A glycine ringed by largely hydrophobic side chains marked the site on the target, a DUF2004 domain-containing protein from Bacillaceae. The binder was a nanobody (VHH). All structures and effects described here were computed by a predictive model, and none was measured.

Target sequence: MEEFVEWFVHMMKSKFGVEVQPERIGSESTELYHDEIDEALIPPNHLEKLPDPLLFQTLIYIDEEENEWIAGIVINEFSKEWLYIVWLKNGEAVSYSFLD

Starting nanobody: QVQLVESGGALVQPGGSLRLSCAASGRRVSSLLMRWYRQAPGKEREWVAYISAFVDYTLYEDSVKGRFTISRDDARNTVYLQMNSLKPEDTAVYYCAAQFPFAPPDKAYWGQGTQVTVSS

Modelled complex:
Amino acid sequence: MEEFVEWFVHMMKSKFGVEVQPERIGSESTELYHDEIDEALIPPNHLEKLPDPLLFQTLIYIDEEENEWIAGIVINEFSKEWLYIVWLKNGEAVSYSFLD
Amino acid sequence: QVQLVESGGALVQPGGSLRLSCAASGRRVSSLLMRWYRQAPGKEREWVAYISAFVDYTLYEDSVKGRFTISRDDARNTVYLQMNSLKPEDTAVYYCAAQFPFAPPDKAYWGQGTQVTVSS
């Protein structure tokens, strides 16, 4: 949990220019099956390369302008490797990347 | 996956109060984006209130601000809508909806609704 929060704080500042208060970040692990995910968030060829269900570490923060920021990290349950990252602002994707 | 059951709808007089409940099963309400909607006869369903996943951030439609409060009880896996200073225009079937953060907006899970009638 500390690792994900520290990463989120760093990325919010470096990537989006937003200063965040770490104690106001919500973070939990959730599962989402392939048929439950918004297909627009993952390129069509790439979803099948990810585990089913997807194990997300999800972080949520509401900034001072009332924008809702959500980061999702898909993690391999056994290796703990980060496989995919998606960022949403107000429900719309603003960044995503696959990790090798 | 997620099943939602609303309850608490009733007939009340203008100025009265009600608390609606949305009991969830299948997933924890703390990890879902939770919303209340309402639909009056002959009208389109409209959004009323929102509570974010994991944190207690809330948003309200303008006409209910200051009168309605959305909240979450994680122990009971239930979301509430406290409705005060009720008006006849609040008459509607009230629905709760749950959405996973990374699910499509149109793939929310819905309850069956609970009727609220505000009438003198």

Numbering ran sequentially along each chain, without an antibody scheme. Initially, Phe102 in the binder's CDR3 loop sat against that glycine, Gly72, in a target pocket completed by Leu41, Phe56, Thr58, Ile70, Val86 and Leu88. CDR2 lay across neighboring strands, and CDR1 reached target Glu31 and Glu36.

In round 1, the CDR3 mutations p.Pro101Arg and p.Tyr109His gave a predicted loss. The proline had packed against target Ile70, and the tyrosine had hydrogen-bonded to target Glu36. A charge beside isoleucine may have been unwelcome, but the variant could not be placed reliably.

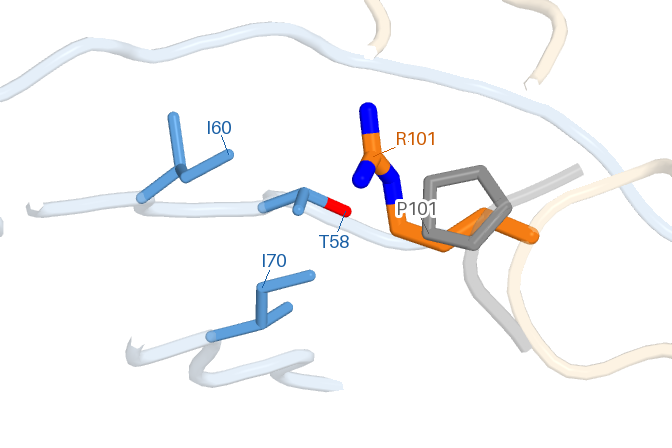
Binder p.Pro101Arg near target Thr58, Ile60 and Ile70, with the old side chain gray, the new one orange and target residues blue. Throughout, dashed lines are the polar contacts of just the one model drawn; only those that persist from model to model count as bonds in the text.

Round 2 paired p.Phe54His in CDR2 with p.Pro101Glu, and predicted affinity decreased. The phenylalanine had covered target Gly26, Glu28, Thr58 and Ile60, but the new contacts were uncertain. Both rounds so far had removed a proline that may have stiffened CDR3, although neither isolated it.

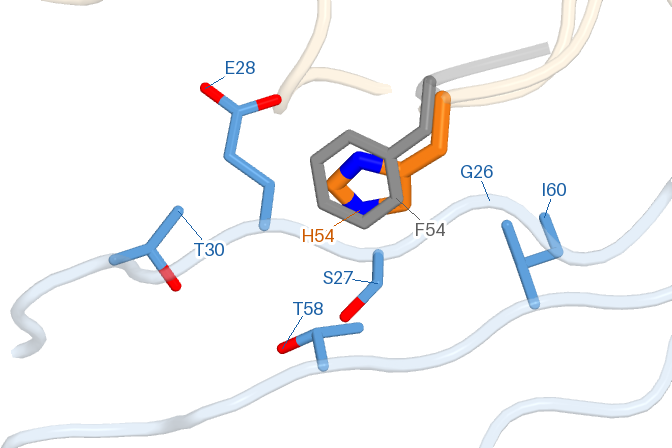
Binder p.Phe54His near target Gly26, Glu28, Thr58 and Ile60.

In round 3, p.Lys107Tyr in CDR3 left predicted affinity essentially unchanged. The lysine had no stable partner and the tyrosine only grazed target Asp35, suggesting that the ring buried little surface. The starting design remained the current lead.

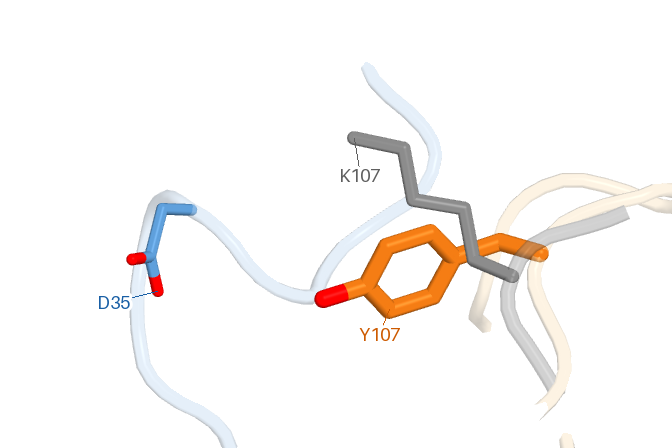
Binder p.Lys107Tyr near target Asp35.

Round 4 combined p.Ala53Tyr in CDR2 with p.Phe102Leu and was computed to be strongly unfavorable. The alanine had brushed target Ile60, while the phenylalanine had occupied the pocket. Leucine may have underfilled that space, but no dependable complex emerged, and the tyrosine could also have contributed.

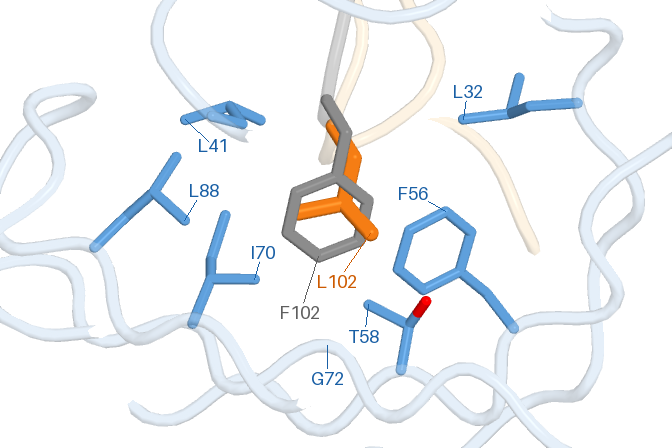
Binder p.Phe102Leu among target Leu41, Phe56, Ile70, Gly72 and Leu88.

In round 5, p.Pro104Ser in CDR3 produced a predicted gain and was carried forward. Proline had rested on target Ile37 and Asp38, whereas serine formed a backbone-to-backbone hydrogen bond with target Glu36. Unlike proline, serine has a backbone NH to donate, which plausibly explained the gain. Binder Ala103 also met target Leu32, while binder Arg27 lost its salt bridge to target Glu36 and binder Pro101 left target Ile70.

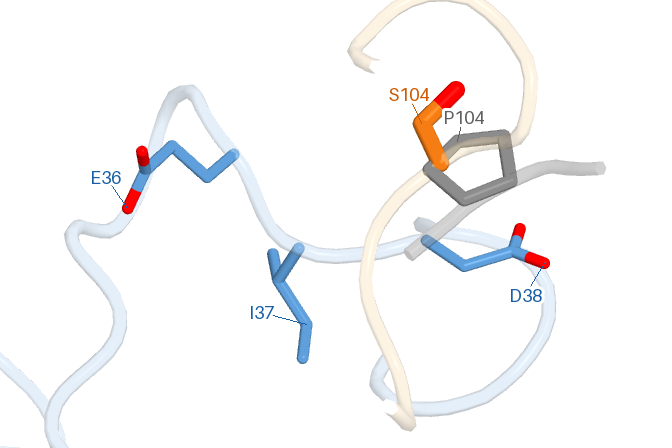
Binder p.Pro104Ser beside target Glu36, Ile37 and Asp38.

Round 6 introduced p.Phe54Asn, which was computed to be neutral and was not retained. Asparagine stayed against target Gly26 and hydrogen-bonded to Glu28, but gave up the ring's contacts with Thr58 and Ile60. Binder Ser52 and Tyr57 newly engaged target Glu68. These contacts may have offset the lost packing, so an aromatic ring appeared dispensable here.

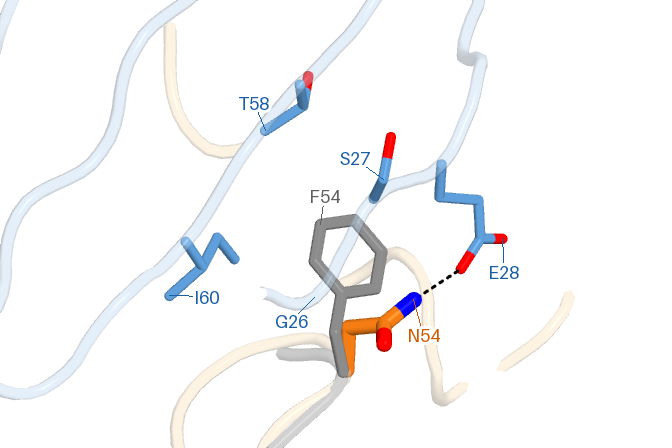
Binder p.Phe54Asn near target Gly26, Glu28, Thr58 and Ile60.

With p.Val55Trp in CDR2 and p.Phe100Trp in CDR3, the round 7 variant was much less likely to bind, by the model. Valine had skimmed target Arg24, Gly26, Ile60 and Ile62, and phenylalanine had lain against target Leu32. Either tryptophan may have been too bulky, though no reliable arrangement was available to confirm crowding.

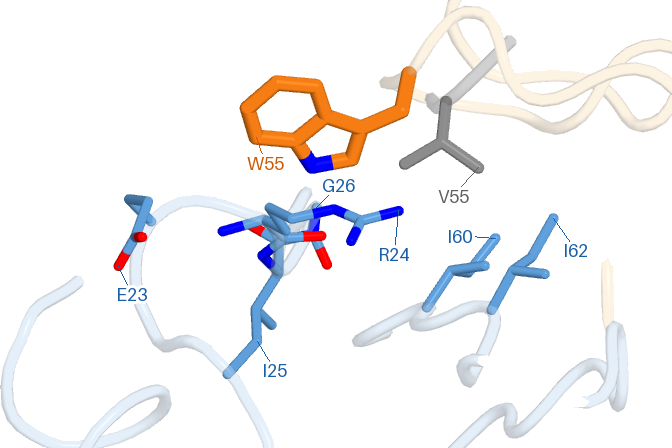
Binder p.Val55Trp near target Arg24, Gly26, Ile60 and Ile62.

Round 8 brought p.Ser30Arg in CDR1 together with p.Phe100Leu, and predicted affinity increased, making this the current lead. Where serine had scarcely reached target Glu28, the longer, positively charged arginine lay against it and formed a salt bridge. Leucine preserved the hydrophobic contact with target Leu32. Either charge pairing or the smaller side chain could have supplied the benefit.

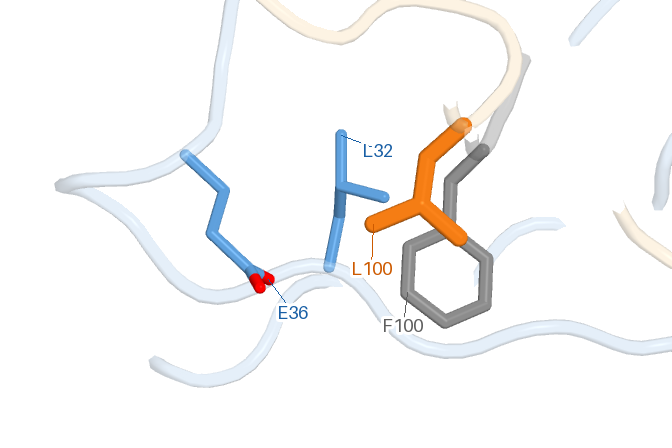
Binder p.Phe100Leu beside target Leu32 and Glu36.

In round 9, p.Tyr57Ile in CDR2 and p.Phe102Gly caused a large predicted loss. The tyrosine had packed against target Ile62 and Glu66 and hydrogen-bonded to the latter's backbone. The nanobody now sat differently, with isoleucine on target Ile60 and Ile62 and glycine bonded to the backbone of target Gly91 and Ala93. Removing the ring from the pocket probably released an anchor, although both mutations removed contacts.

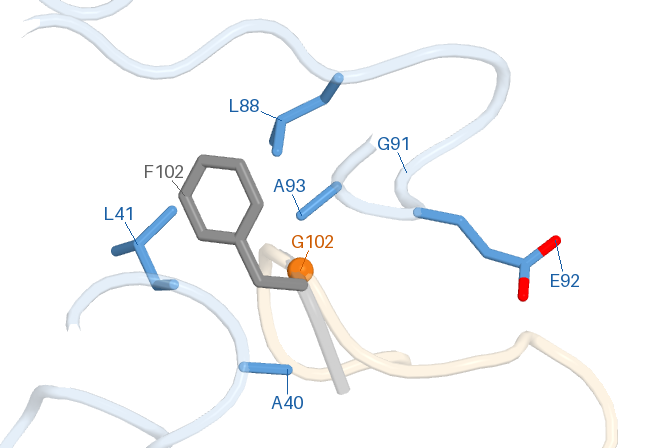
Binder p.Phe102Gly near target Leu41, Leu88, Gly91 and Ala93, with the old binder laid onto the new pose.

The round 10 mutations, p.Ser52Phe and p.Tyr57Ala in CDR2, were expected to reduce affinity sharply. Phenylalanine packed against target Ile62 and Glu68, where serine had only grazed Glu68. Alanine retained target Ile62 but lost both interactions with Glu66, which binder Leu59 now touched. The added packing may have been a poor substitute for the tyrosine, or the new ring may have hindered hydration of target Glu68.

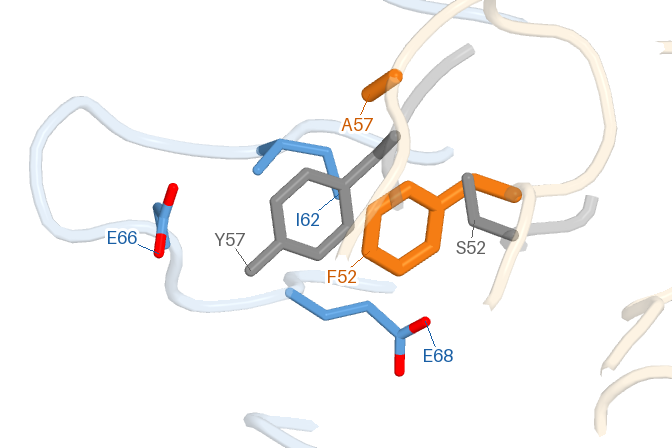
Binder p.Tyr57Ala and p.Ser52Phe near target Ile62, Glu66 and Glu68.

Round 11 tested p.Tyr57Arg with p.Ala103Thr in CDR3, and the pair was computed to be unfavorable. Arginine kept target Ile62 and the hydrogen bond to Glu66, but shifted its packing from Glu66 to Glu68. Threonine pressed against target Leu32 and Glu36, which alanine had merely brushed. Binder Phe102 traded target Ala71 for Leu32, binder Tyr50 lost packing against target Glu68, and binder Ser104 lost its backbone bond. The disturbance of these neighbors may have outweighed the added contacts.

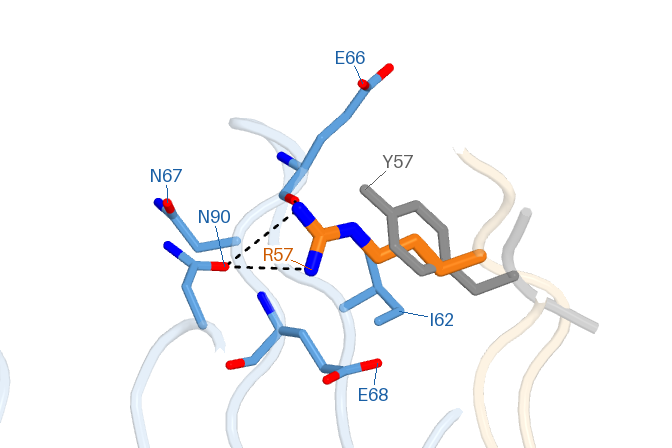
Binder p.Tyr57Arg near target Ile62, Glu66 and Glu68.

In round 12, p.Ala53Phe and p.Phe54Leu were expected to enhance affinity, and both entered the current lead. The new ring reached target Thr58, Ile60 and Ile70, a largely nonpolar patch that alanine had hardly used. Leucine covered target Gly26, Ser27, Glu28 and Ile60, relinquishing the old ring's contacts with Thr30 and Thr58. Binder Val55 settled onto target Ile60, while binder Arg30 lost its salt bridge. Better hydrophobic coverage by the pair was a likely explanation.

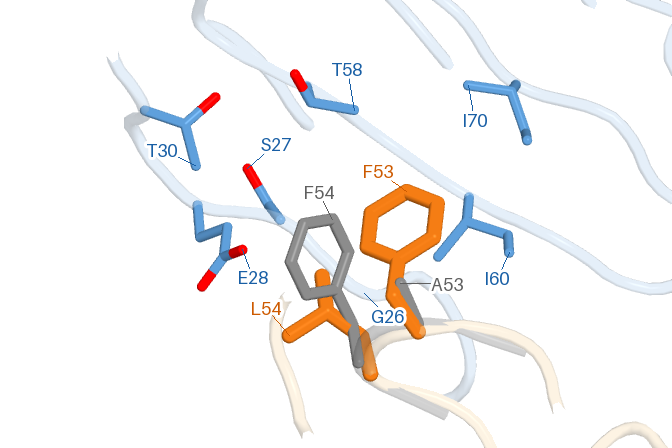
Binder p.Phe54Leu and p.Ala53Phe near target Gly26, Glu28, Thr58, Ile60 and Ile70.

Round 13 applied p.Phe53Val and p.Ser104Gln, leaving the nanobody less likely to bind, by the model. Valine retained only target Ile60 from the ring's patch. Glutamine kept the backbone bond to target Glu36, added hydrogen bonds to the backbone of Asp35 and Ile37, and lay against Asp38. The salt bridge of binder Arg30 also returned. The added polar contacts apparently did not repay the lost hydrophobic burial, though the mutations were not separated.

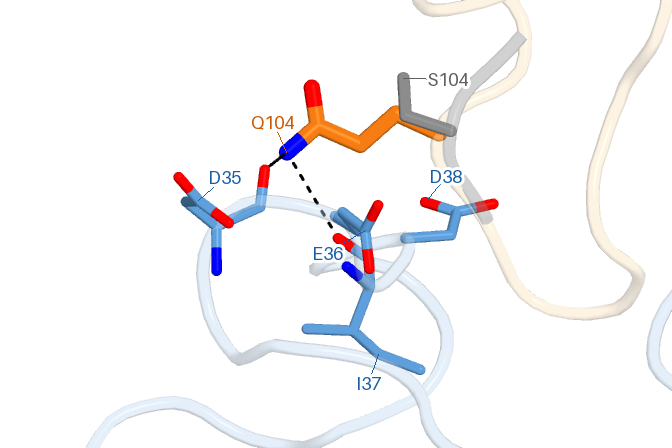
Binder p.Ser104Gln beside target Asp35, Glu36, Ile37 and Asp38.

In round 14, p.Tyr50Phe in CDR2 gave a large predicted loss. Removing only the hydroxyl abolished the hydrogen bond to target Glu68 and left the ring in marginal contact. Binder Ser52 bonded to that glutamate instead, without rescuing the design. This implicated the tyrosine hydroxyl as an important partner for the carboxylate.

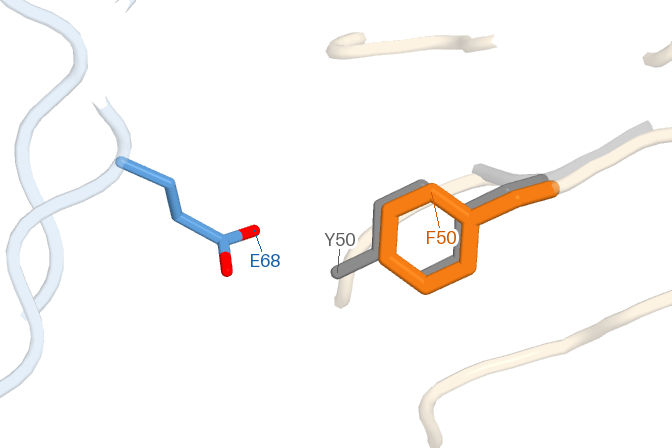
Binder p.Tyr50Phe beside target Glu68.

Round 15 joined p.Tyr50His to p.Val55Met, and predicted affinity decreased steeply. Methionine contacted target Ile60 and Ile62 as valine had, but histidine hardly reached target Glu68, which again bonded to binder Ser52. Although histidine can donate a hydrogen bond, it was probably too short to replace tyrosine. A cost from methionine could not be excluded.

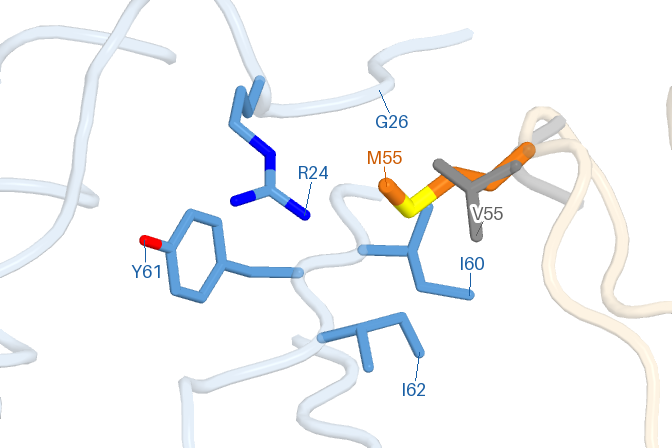
Binder p.Val55Met near target Arg24, Gly26, Ile60 and Ile62.

In round 16, p.Tyr50Asn and p.Phe102Gln were computed to be highly unfavorable. Asparagine lost the bond to target Glu68 and found no lasting partner. Glutamine kept the backbone bond to target Asp38, touched Leu41 and Phe56, and hydrogen-bonded to Thr58, but lost Ile70, Gly72, Val86 and Leu88. Binder Val55 and Tyr57 also lost contacts. A polar amide presumably suited the pocket poorly, compounding the loss of the tyrosine.

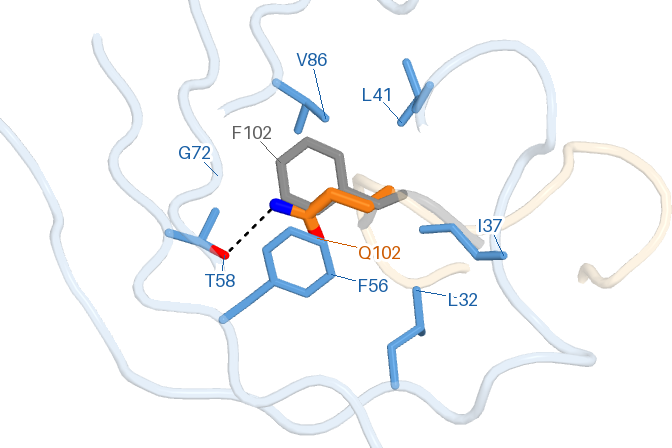
Binder p.Phe102Gln among target Leu41, Phe56, Thr58, Gly72 and Val86.

The best design overall came from round 12 and carried p.Ser30Arg, p.Ala53Phe, p.Phe54Leu, p.Phe100Leu and p.Pro104Ser. It showed a large predicted gain over the start, with a confidently modelled interface.

Final nanobody: QVQLVESGGALVQPGGSLRLSCAASGRRVRSLLMRWYRQAPGKEREWVAYISFLVDYTLYEDSVKGRFTISRDDARNTVYLQMNSLKPEDTAVYYCAAQLPFASPDKAYWGQGTQVTVSS

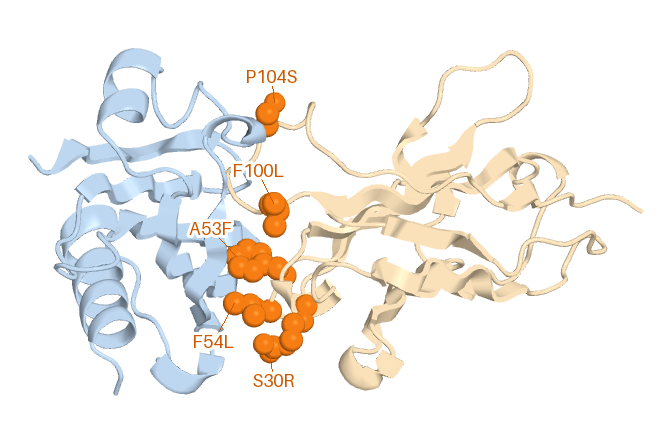
The final complex, with the target pale blue, the binder pale orange and side chains that differ from the start as orange spheres.

Taken together, the predictions favored a binder with Phe102 in the hydrophobic pocket around target Gly72 and with Tyr50 donating a hydrogen bond to target Glu68, the latter supported by an isolated mutation. They also favored binder Phe53 over the patch around target Ile60, Tyr57 against target Ile62 and Glu66, and serine over proline at binder position 104 for backbone bonding to target Glu36. Moderate aliphatic side chains sufficed at binder positions 54, 55 and 100. Polar binder residues served the surrounding acids, with Arg28 and Ser31 meeting target Glu28 and Tyr109 meeting target Glu36. The clearest change to avoid was removal of the Tyr50 hydroxyl. On the weaker evidence of paired mutations, the model also disfavored smaller or polar residues at binder position 102, valine at 53, replacement of Tyr57, charges at 101, and tryptophans at 55 and 100.